# Substitutions at the interface of a minibinder with RimM

The target was ribosome maturation factor RimM from Alphaproteobacteria.

Target sequence: MKSIHDKVIVAKFGKVHGVKGNILVHSFLSNKKDIFKYKKFFVEGLHEVNITFTLSSNKILGFIDALKTPQEIKKYVGKSISIKKNNLPKLIKDQYYFNDFIGLEVFVSGVLFGKVADVKNHGAGDYLEVFKGKNEILIPINNDHILNIDIKRKIILNPKYYEI

Starting binder sequence: SKIYKEKLDLDGYEFEIPEDDETFDAENGIYEITLEDKEGKSTITISGPMAEVINMALAKIRERGKKYKITIEKLPPR

Here is the predicted structure of the unmutated complex.
Amino acid sequence: MKSIHDKVIVAKFGKVHGVKGNILVHSFLSNKKDIFKYKKFFVEGLHEVNITFTLSSNKILGFIDALKTPQEIKKYVGKSISIKKNNLPKLIKDQYYFNDFIGLEVFVSGVLFGKVADVKNHGAGDYLEVFKGKNEILIPINNDHILNIDIKRKIILNPKYYEI
Amino acid sequence: SKIYKEKLDLDGYEFEIPEDDETFDAENGIYEITLEDKEGKSTITISGPMAEVINMALAKIRERGKKYKITIEKLPPR
Repeated sequence: MKSIHDKVIVAKFGKVHGVKGNILVHSFLSNKKDIFKYKKFFVEGLHEVNITFTLSSNKILGFIDALKTPQEIKKYVGKSISIKKNNLPKLIKDQYYFNDFIGLEVFVSGVLFGKVADVKNHGAGDYLEVFKGKNEILIPINNDHILNIDIKRKIILNPKYYEI
Repeated sequence: SKIYKEKLDLDGYEFEIPEDDETFDAENGIYEITLEDKEGKSTITISGPMAEVINMALAKIRERGKKYKITIEKLPPR
């Protein structure tokens, strides 16, 4: 079963740029230029393309060499760009059972923040579903957002990203 | 105030997302995702780079299996 679950969205196509077959690329990566590190991309998570990138006036331009006409390029406008999740670095090396997280209390700066309701995966990494009252907060499981996991006891978040 | 938005076609859904801001580093932001259906609105808060925010939002929408109007907004820094 071929699925988009093995892919992670990293960008989208913007408008066609100029007359030479370039298209704007809106990178969603934290460092936008890191998209240049990859070559194989999937449009709408399904069909593979090779994209060559350039910088122009702080904008990222893409070029799809297999496309021969500007009309062919227009079909990509607004569409998602993804990579296989295997090409991303892991967020946390240690293995945890997801059931061990459910029900744990979550703290920020020593104060109760919320409680883990579930653990989900979005293709590239795991995240906590936490309720703080009626608000649902999704917390990526990585060393930047989570300072400490004390299995079967509690989870401590980085106060840089979360507040009471 | 004036908020510029882009559209992202993803898995049959149309997201409204923040416009590509050439001057800002999108490394880590606080984003509010609004999911609106016929019965009302709900919100989810996600911190991180926009790639993680979009992928987490999509995973949540697939889990619910509903048709939504989806808006992602970057909140001011704390």

All structures and binding effects described here were computed rather than measured.

## Binder strands and the surface around target Phe28

In D25A+E52Q, binder Asp25 had made no consistent contact, and Glu52 had grazed target Pro140. The predicted effect on binding was unfavorable relative to the starting design, which remained the baseline. The variant could not be placed reliably on the target, a result the sparse original contacts did not explain.

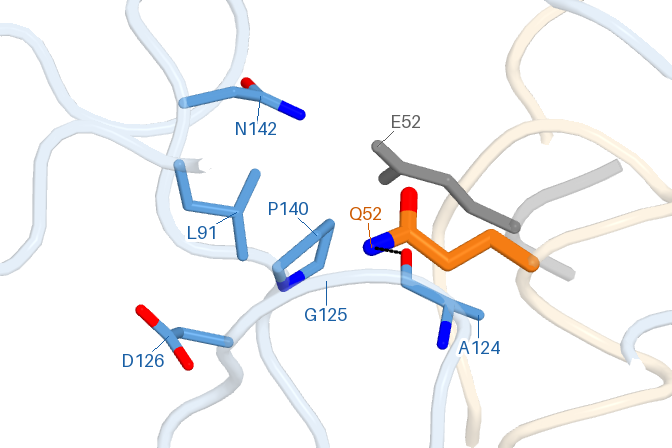
E52Q near target Pro140 and Asn142, with the old side chain gray, the new one orange and target residues blue. In every panel, a dashed line is a polar contact in that particular model; only those that persist from model to model count as bonds in the text.

L10I+I17Y+P18I+T45I changed binder residues that had, respectively, rested on target Ile9, packed against Phe28, grazed His26 and formed backbone hydrogen bonds with Glu136 and Leu138. Binding was expected to be weaker than the baseline's. No dependable complex emerged, and no single substitution could be blamed.

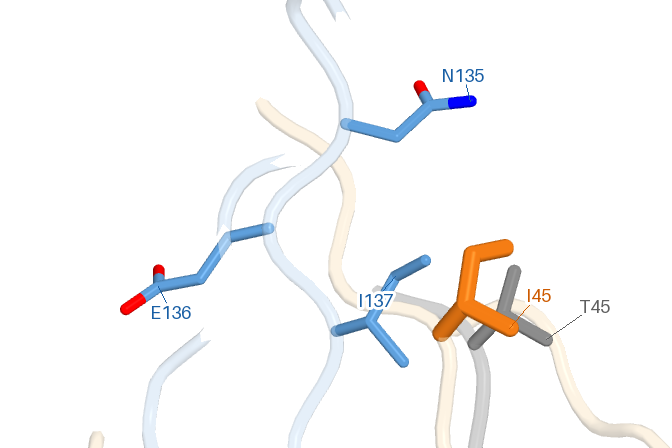
T45I beside target Asn135, Glu136 and Ile137.

S47T added a methyl group to binder Ser47, which lay against target Tyr162. Predicted affinity was reduced. The binding mode became uncertain, possibly because the site had little room for a branched side chain.

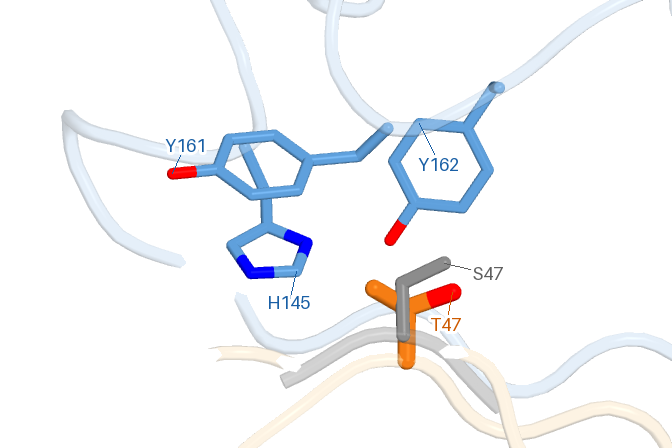
S47T beside target His145, Tyr161 and Tyr162.

K7R+M50R replaced binder Lys7, whose backbone hydrogen-bonded to target Lys12, and binder Met50, which packed against target Phe28. The variant was expected to fall short of the baseline in binding. Its placement was unresolved, although burying a charge against Phe28 may have been costly.

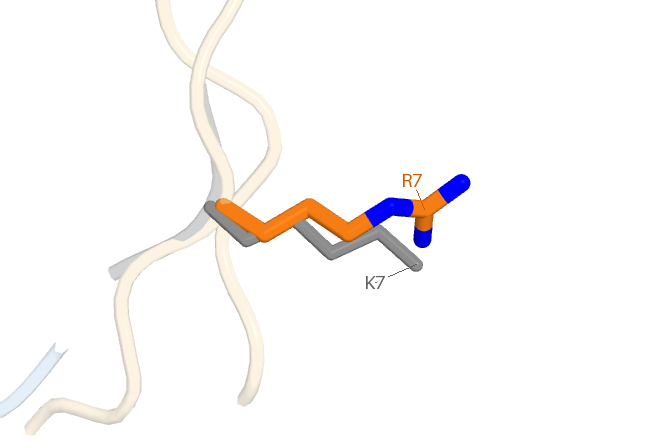
K7R, with the variant overlaid on the earlier design's pose.

N28T+A51I altered binder Asn28, which touched target Tyr161, and binder Ala51, which met target Phe28 through packing and a backbone hydrogen bond. The computed effect on binding was unfavorable. No reliable pose was found; isoleucine may have been too bulky where the backbones met, but it was not tested alone.

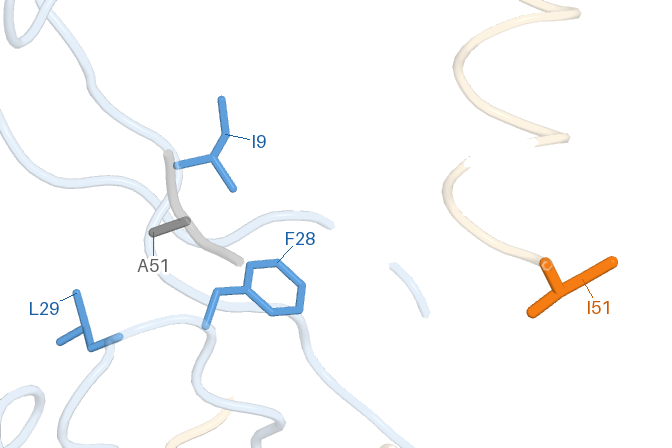
A51I overlaid on the earlier pose, near target Ile9, Phe28 and Leu29.

## The loop facing target Lys32 and other flanking contacts

F24L replaced binder Phe24, a loop residue that only brushed target Lys32. Binding was expected to be stronger than the baseline's, and the substitution was carried forward. Leu24 nestled against target Lys33, Leu55 and Asn58, while target Lys32 gained a salt bridge to binder Asp21 and a hydrogen bond to the backbone of binder Thr23. The smaller aliphatic side chain probably let the loop settle onto this patch.

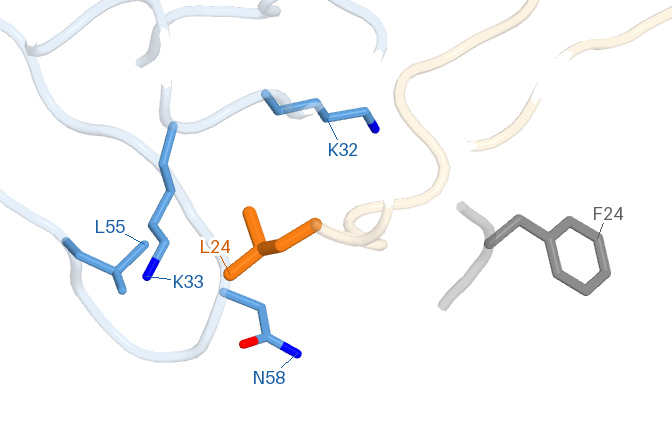
F24L near target Lys32, Lys33, Leu55 and Asn58, with the old binder overlaid on the new pose.

E22D+P49S changed binder Glu22, salt-bridged to target Lys59, and binder Pro49, which rested on target Ser30. Predicted affinity improved, and both substitutions joined the baseline. Asp22 kept the salt bridge and added a backbone hydrogen bond to target Asn58, while Ser49 preserved the Ser30 contact. Binder Asp21, Leu24 and Asp25 gained hydrogen bonds around target Asn31 and Lys32, suggesting a better-seated loop, though neither substitution was isolated.

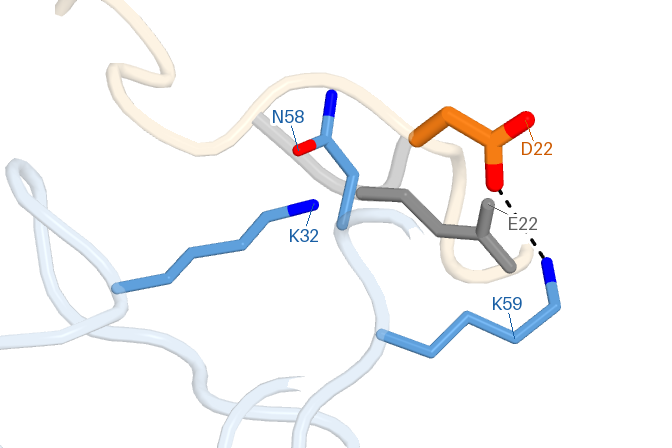
E22D beside target Lys32, Asn58 and Lys59.

In D11N+I44F, binder Asp11 had skimmed target Ile4, and binder Ile44 had packed against target Leu138. The variant was expected to bind less well than the baseline. Asn11 contacted target Ile4 and the Glu44 backbone, and Phe44 spanned target Glu136 and Leu138. However, binder Arg64 lost its salt bridge to Glu136, which may have outweighed the added packing.

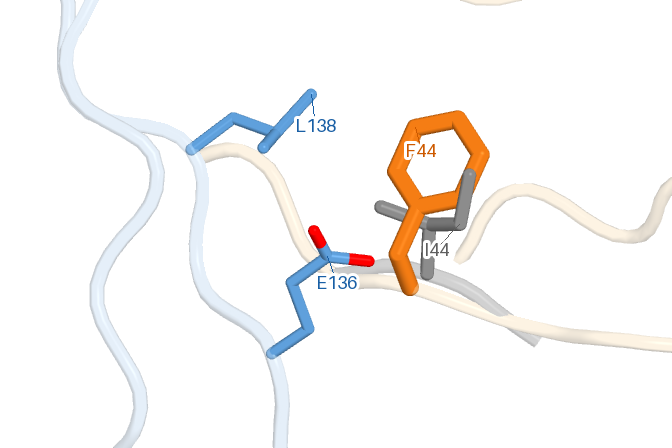
I44F beside target Glu136 and Leu138.

N28Q+N55D replaced two binder asparagines. Asn28 had hydrogen-bonded to target Ser30 and Tyr161, while helical Asn55 sat among target Val8, Ile9 and Ala124 and bonded to the Ile9 backbone. The predicted effect was strongly unfavorable, with no credible complex. Aspartate lacks asparagine's hydrogen-bond donor and would put a charge in nonpolar surroundings, a plausible contributor.

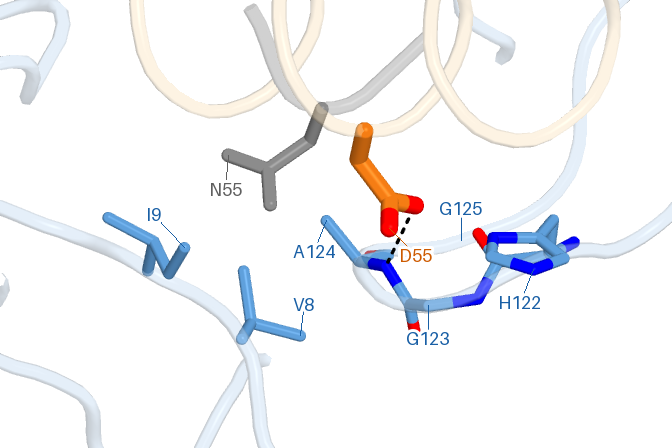
N55D near target Val8, Ile9 and Ala124.

## The target face around Lys12 and His26

E6W+L10I+I17Y+E19Y changed the binder's first two strands and their connecting loop. Glu6 had formed a salt bridge with target Lys12 and a hydrogen bond with His26; binder Leu10, Ile17 and Glu19 had touched target Ile9, Phe28 and, faintly, His26, respectively. Binding was expected to be stronger, and this variant became the baseline.

Trp6 covered target Ile9, Lys12, Phe28 and Ser80 and hydrogen-bonded to the Gly78 backbone. Binder Tyr17 lay against target Lys12, His26 and Phe28, bonding to His26. Binder Tyr19 met target His26 and Lys32 and bonded to the Ser27 backbone, while binder Ile10 reached target Glu44 and Leu46. Aromatic rings bearing polar groups probably suited this mixed surface, offsetting contacts lost by binder Lys7 and Leu8. The gain belonged to the set, since L10I and I17Y had earlier appeared in an unfavorable combination.

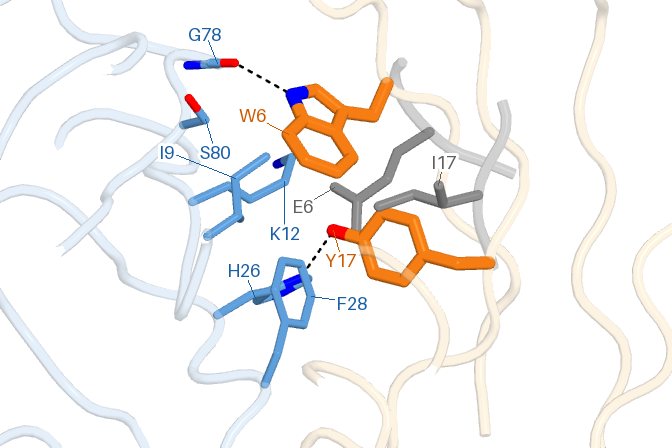
E6W and I17Y beside target Ile9, Lys12, His26, Phe28, Gly78 and Ser80.

Y19N+I44V shrank binder Tyr19, which engaged target His26, Ser27 and Lys32, and binder Ile44, which touched target Leu138. Predicted affinity was greatly reduced. The variant had no well-defined placement, perhaps because the shorter side chains could not reach their partners.

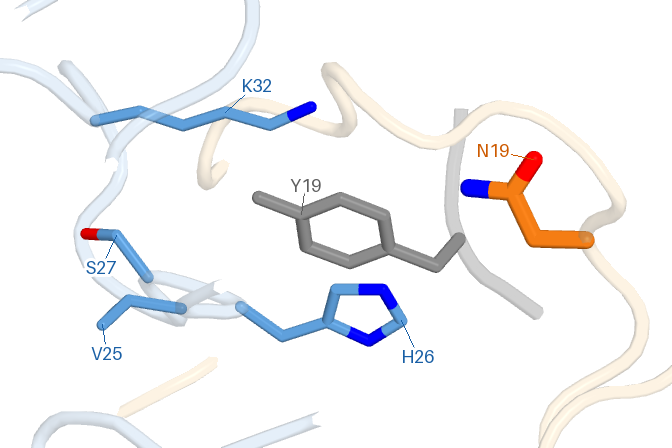
Y19N overlaid on the earlier pose, near target His26, Ser27 and Lys32.

L24Y enlarged binder Leu24, which sat among target Lys33, Leu55, Asn58 and Ile60 and shared a backbone hydrogen bond with Lys32. The variant was expected to fall far short of the baseline in binding. Tyr24 instead contacted target His26 and the Ser27 backbone, and binder Tyr4, Trp6 and Tyr17 lost packing contacts. Together with F24L, this suggested that the leucine's site accommodated aromatic rings poorly.

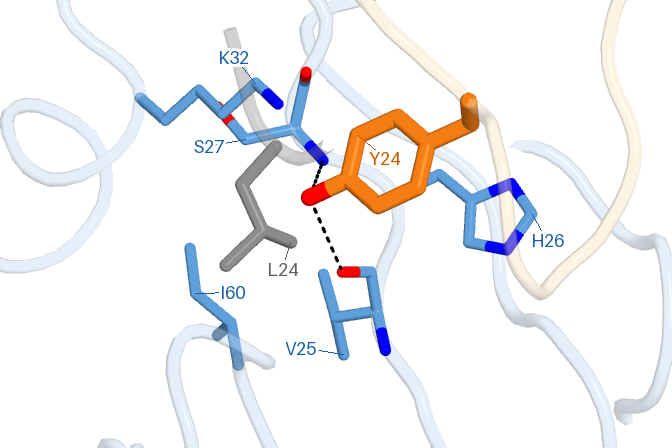
L24Y near target His26, Ser27, Lys32 and Ile60, with the old binder overlaid on the new pose.

## The binder helix and the aromatic contacts

M50L+E63R altered the binder helix, where Met50 touched target Phe28, and Glu63 paired with target Lys120 but lay near the like-charged Glu129. The predicted effect on binding was favorable, and both substitutions were kept. Leu50 retained the Phe28 contact, Arg63 merely grazed target Asn121, and some polar contacts elsewhere disappeared. The new contacts did not explain the gain, although relief of charge repulsion or a better-fitting leucine may have contributed.

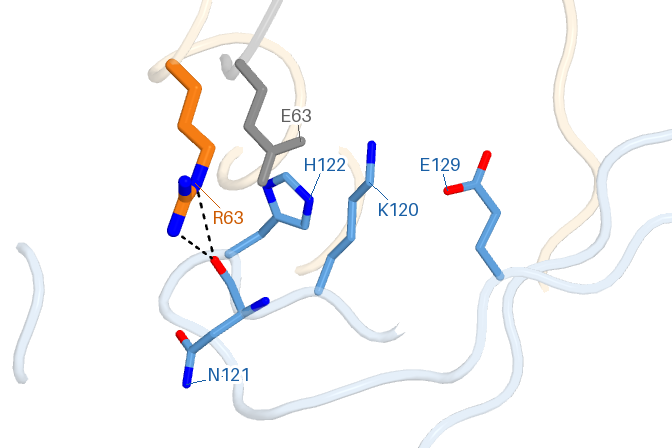
E63R near target Lys120, Asn121 and Glu129.

W6E+D20S+T45I+L50A replaced binder Trp6 and Leu50, both packed against target Phe28; binder Asp20, whose backbone bonded to target Lys32; and binder Thr45, by then without a persistent contact. Binding was expected to be much weaker than the baseline's. No trustworthy complex resulted, plausibly reflecting lost hydrophobic cover around Phe28, although the substitutions were not separated.

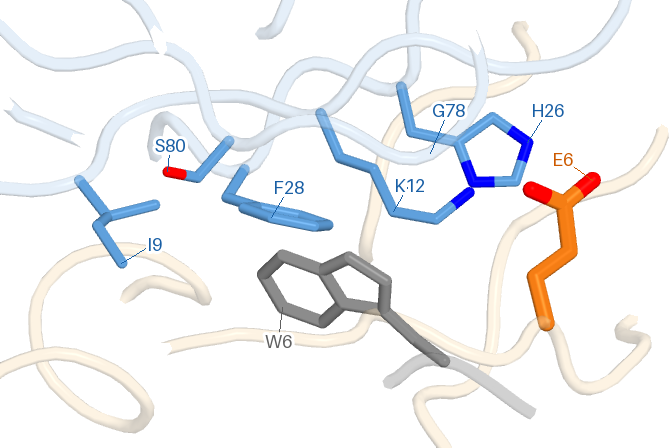
W6E overlaid on the earlier pose, near target Ile9, Lys12, Phe28 and Ser80.

Y19F+I54P changed binder Tyr19, hydrogen-bonded to the target Ser27 backbone, and binder Ile54, which leaned on target Phe28. Predicted affinity was sharply reduced, and the pose was unresolved. Proline probably disturbed the helix, but the missing tyrosine hydroxyl may also have mattered.

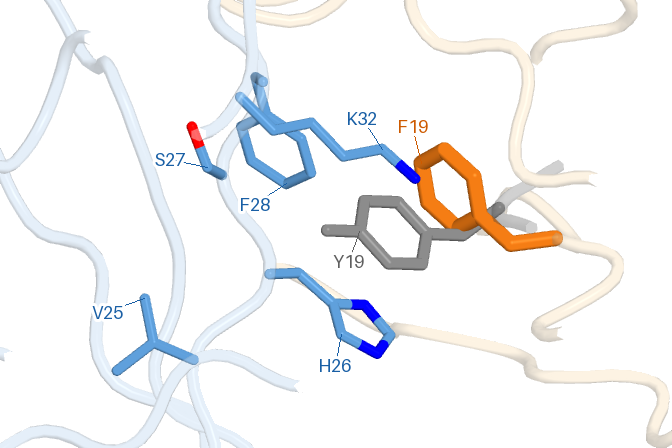
Y19F overlaid on the earlier pose, near target His26, Ser27 and Lys32.

In E52K+R63S, binder Glu52 had lightly touched target Pro140 and Asn142, and binder Arg63 had brushed target Asn121. The variant was expected to bind far less well than the baseline. Lys52 scarcely reached target Asp126, and Ser63 had no stable partner. Such marginal contacts did not account for so large a decline.

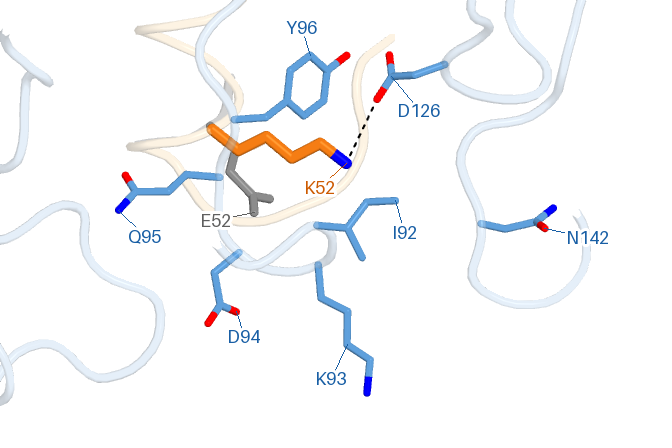
E52K near target Lys93, Asp126 and Asn142.

Y19F+N28S changed binder Tyr19, which contacted target His26, Ser27 and Lys32, and binder Asn28, which rested on target Ser30. The computed effect on binding was strongly unfavorable. Ser28 hydrogen-bonded to Ser30, but the binder shifted: Phe19 disengaged, and Tyr17 lost contacts with target Lys12, His26 and Phe28. The Tyr19 hydroxyl may have anchored this region, consistent with every replacement of that tyrosine, though none was made alone.

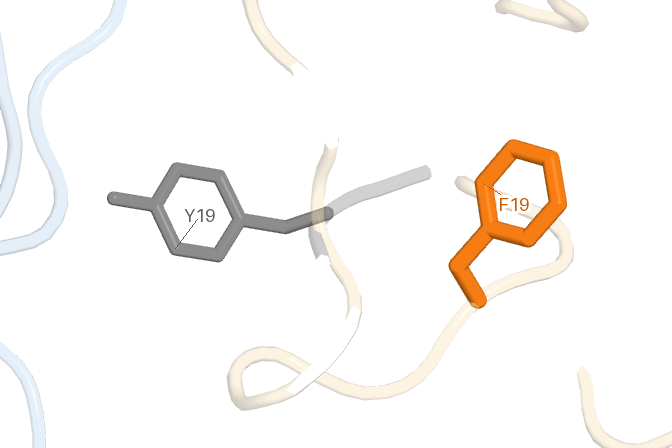
Y19F, with the old binder overlaid on the new pose.

## The interface as a whole

The best design carried E6W+L10I+I17Y+E19Y+E22D+F24L+P49S+M50L+E63R. It was predicted to bind far better than the starting design, with a confidently modelled interface.

Final binder sequence: SKIYKWKLDIDGYEFEYPYDDDTLDAENGIYEITLEDKEGKSTITISGSLAEVINMALAKIRRRGKKYKITIEKLPPR

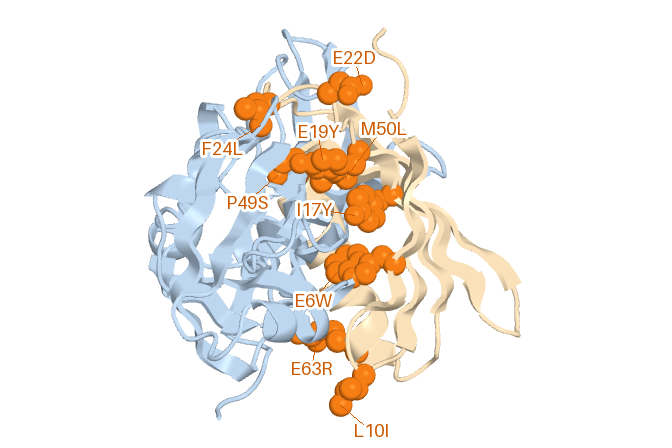
The final complex, with the target pale blue, the binder pale orange and side chains that differ from the start as orange spheres.

The predictions favored aromatic side chains capable of hydrogen bonding at binder positions 6, 17 and 19, covering target Ile9, Lys12, His26 and Phe28. They favored leucine at binder position 24, the only gain traced to a single substitution, within an acidic loop whose backbone engaged target Lys32 and Lys59. On the binder helix, the preferred arrangement placed hydrophobic Leu50 and Ile54 and small Ala51 against target Phe28, with the Asn55 amide bonded to the target Ile9 backbone.

The predictions disfavored aromatic rings at binder position 24 and threonine at 47. On less direct evidence from combined substitutions, they also argued against losing the binder's Trp6 ring, Tyr19 hydroxyl or Glu52 charge, and against introducing bulk at 51, proline at 54, or charge at 50 or 55.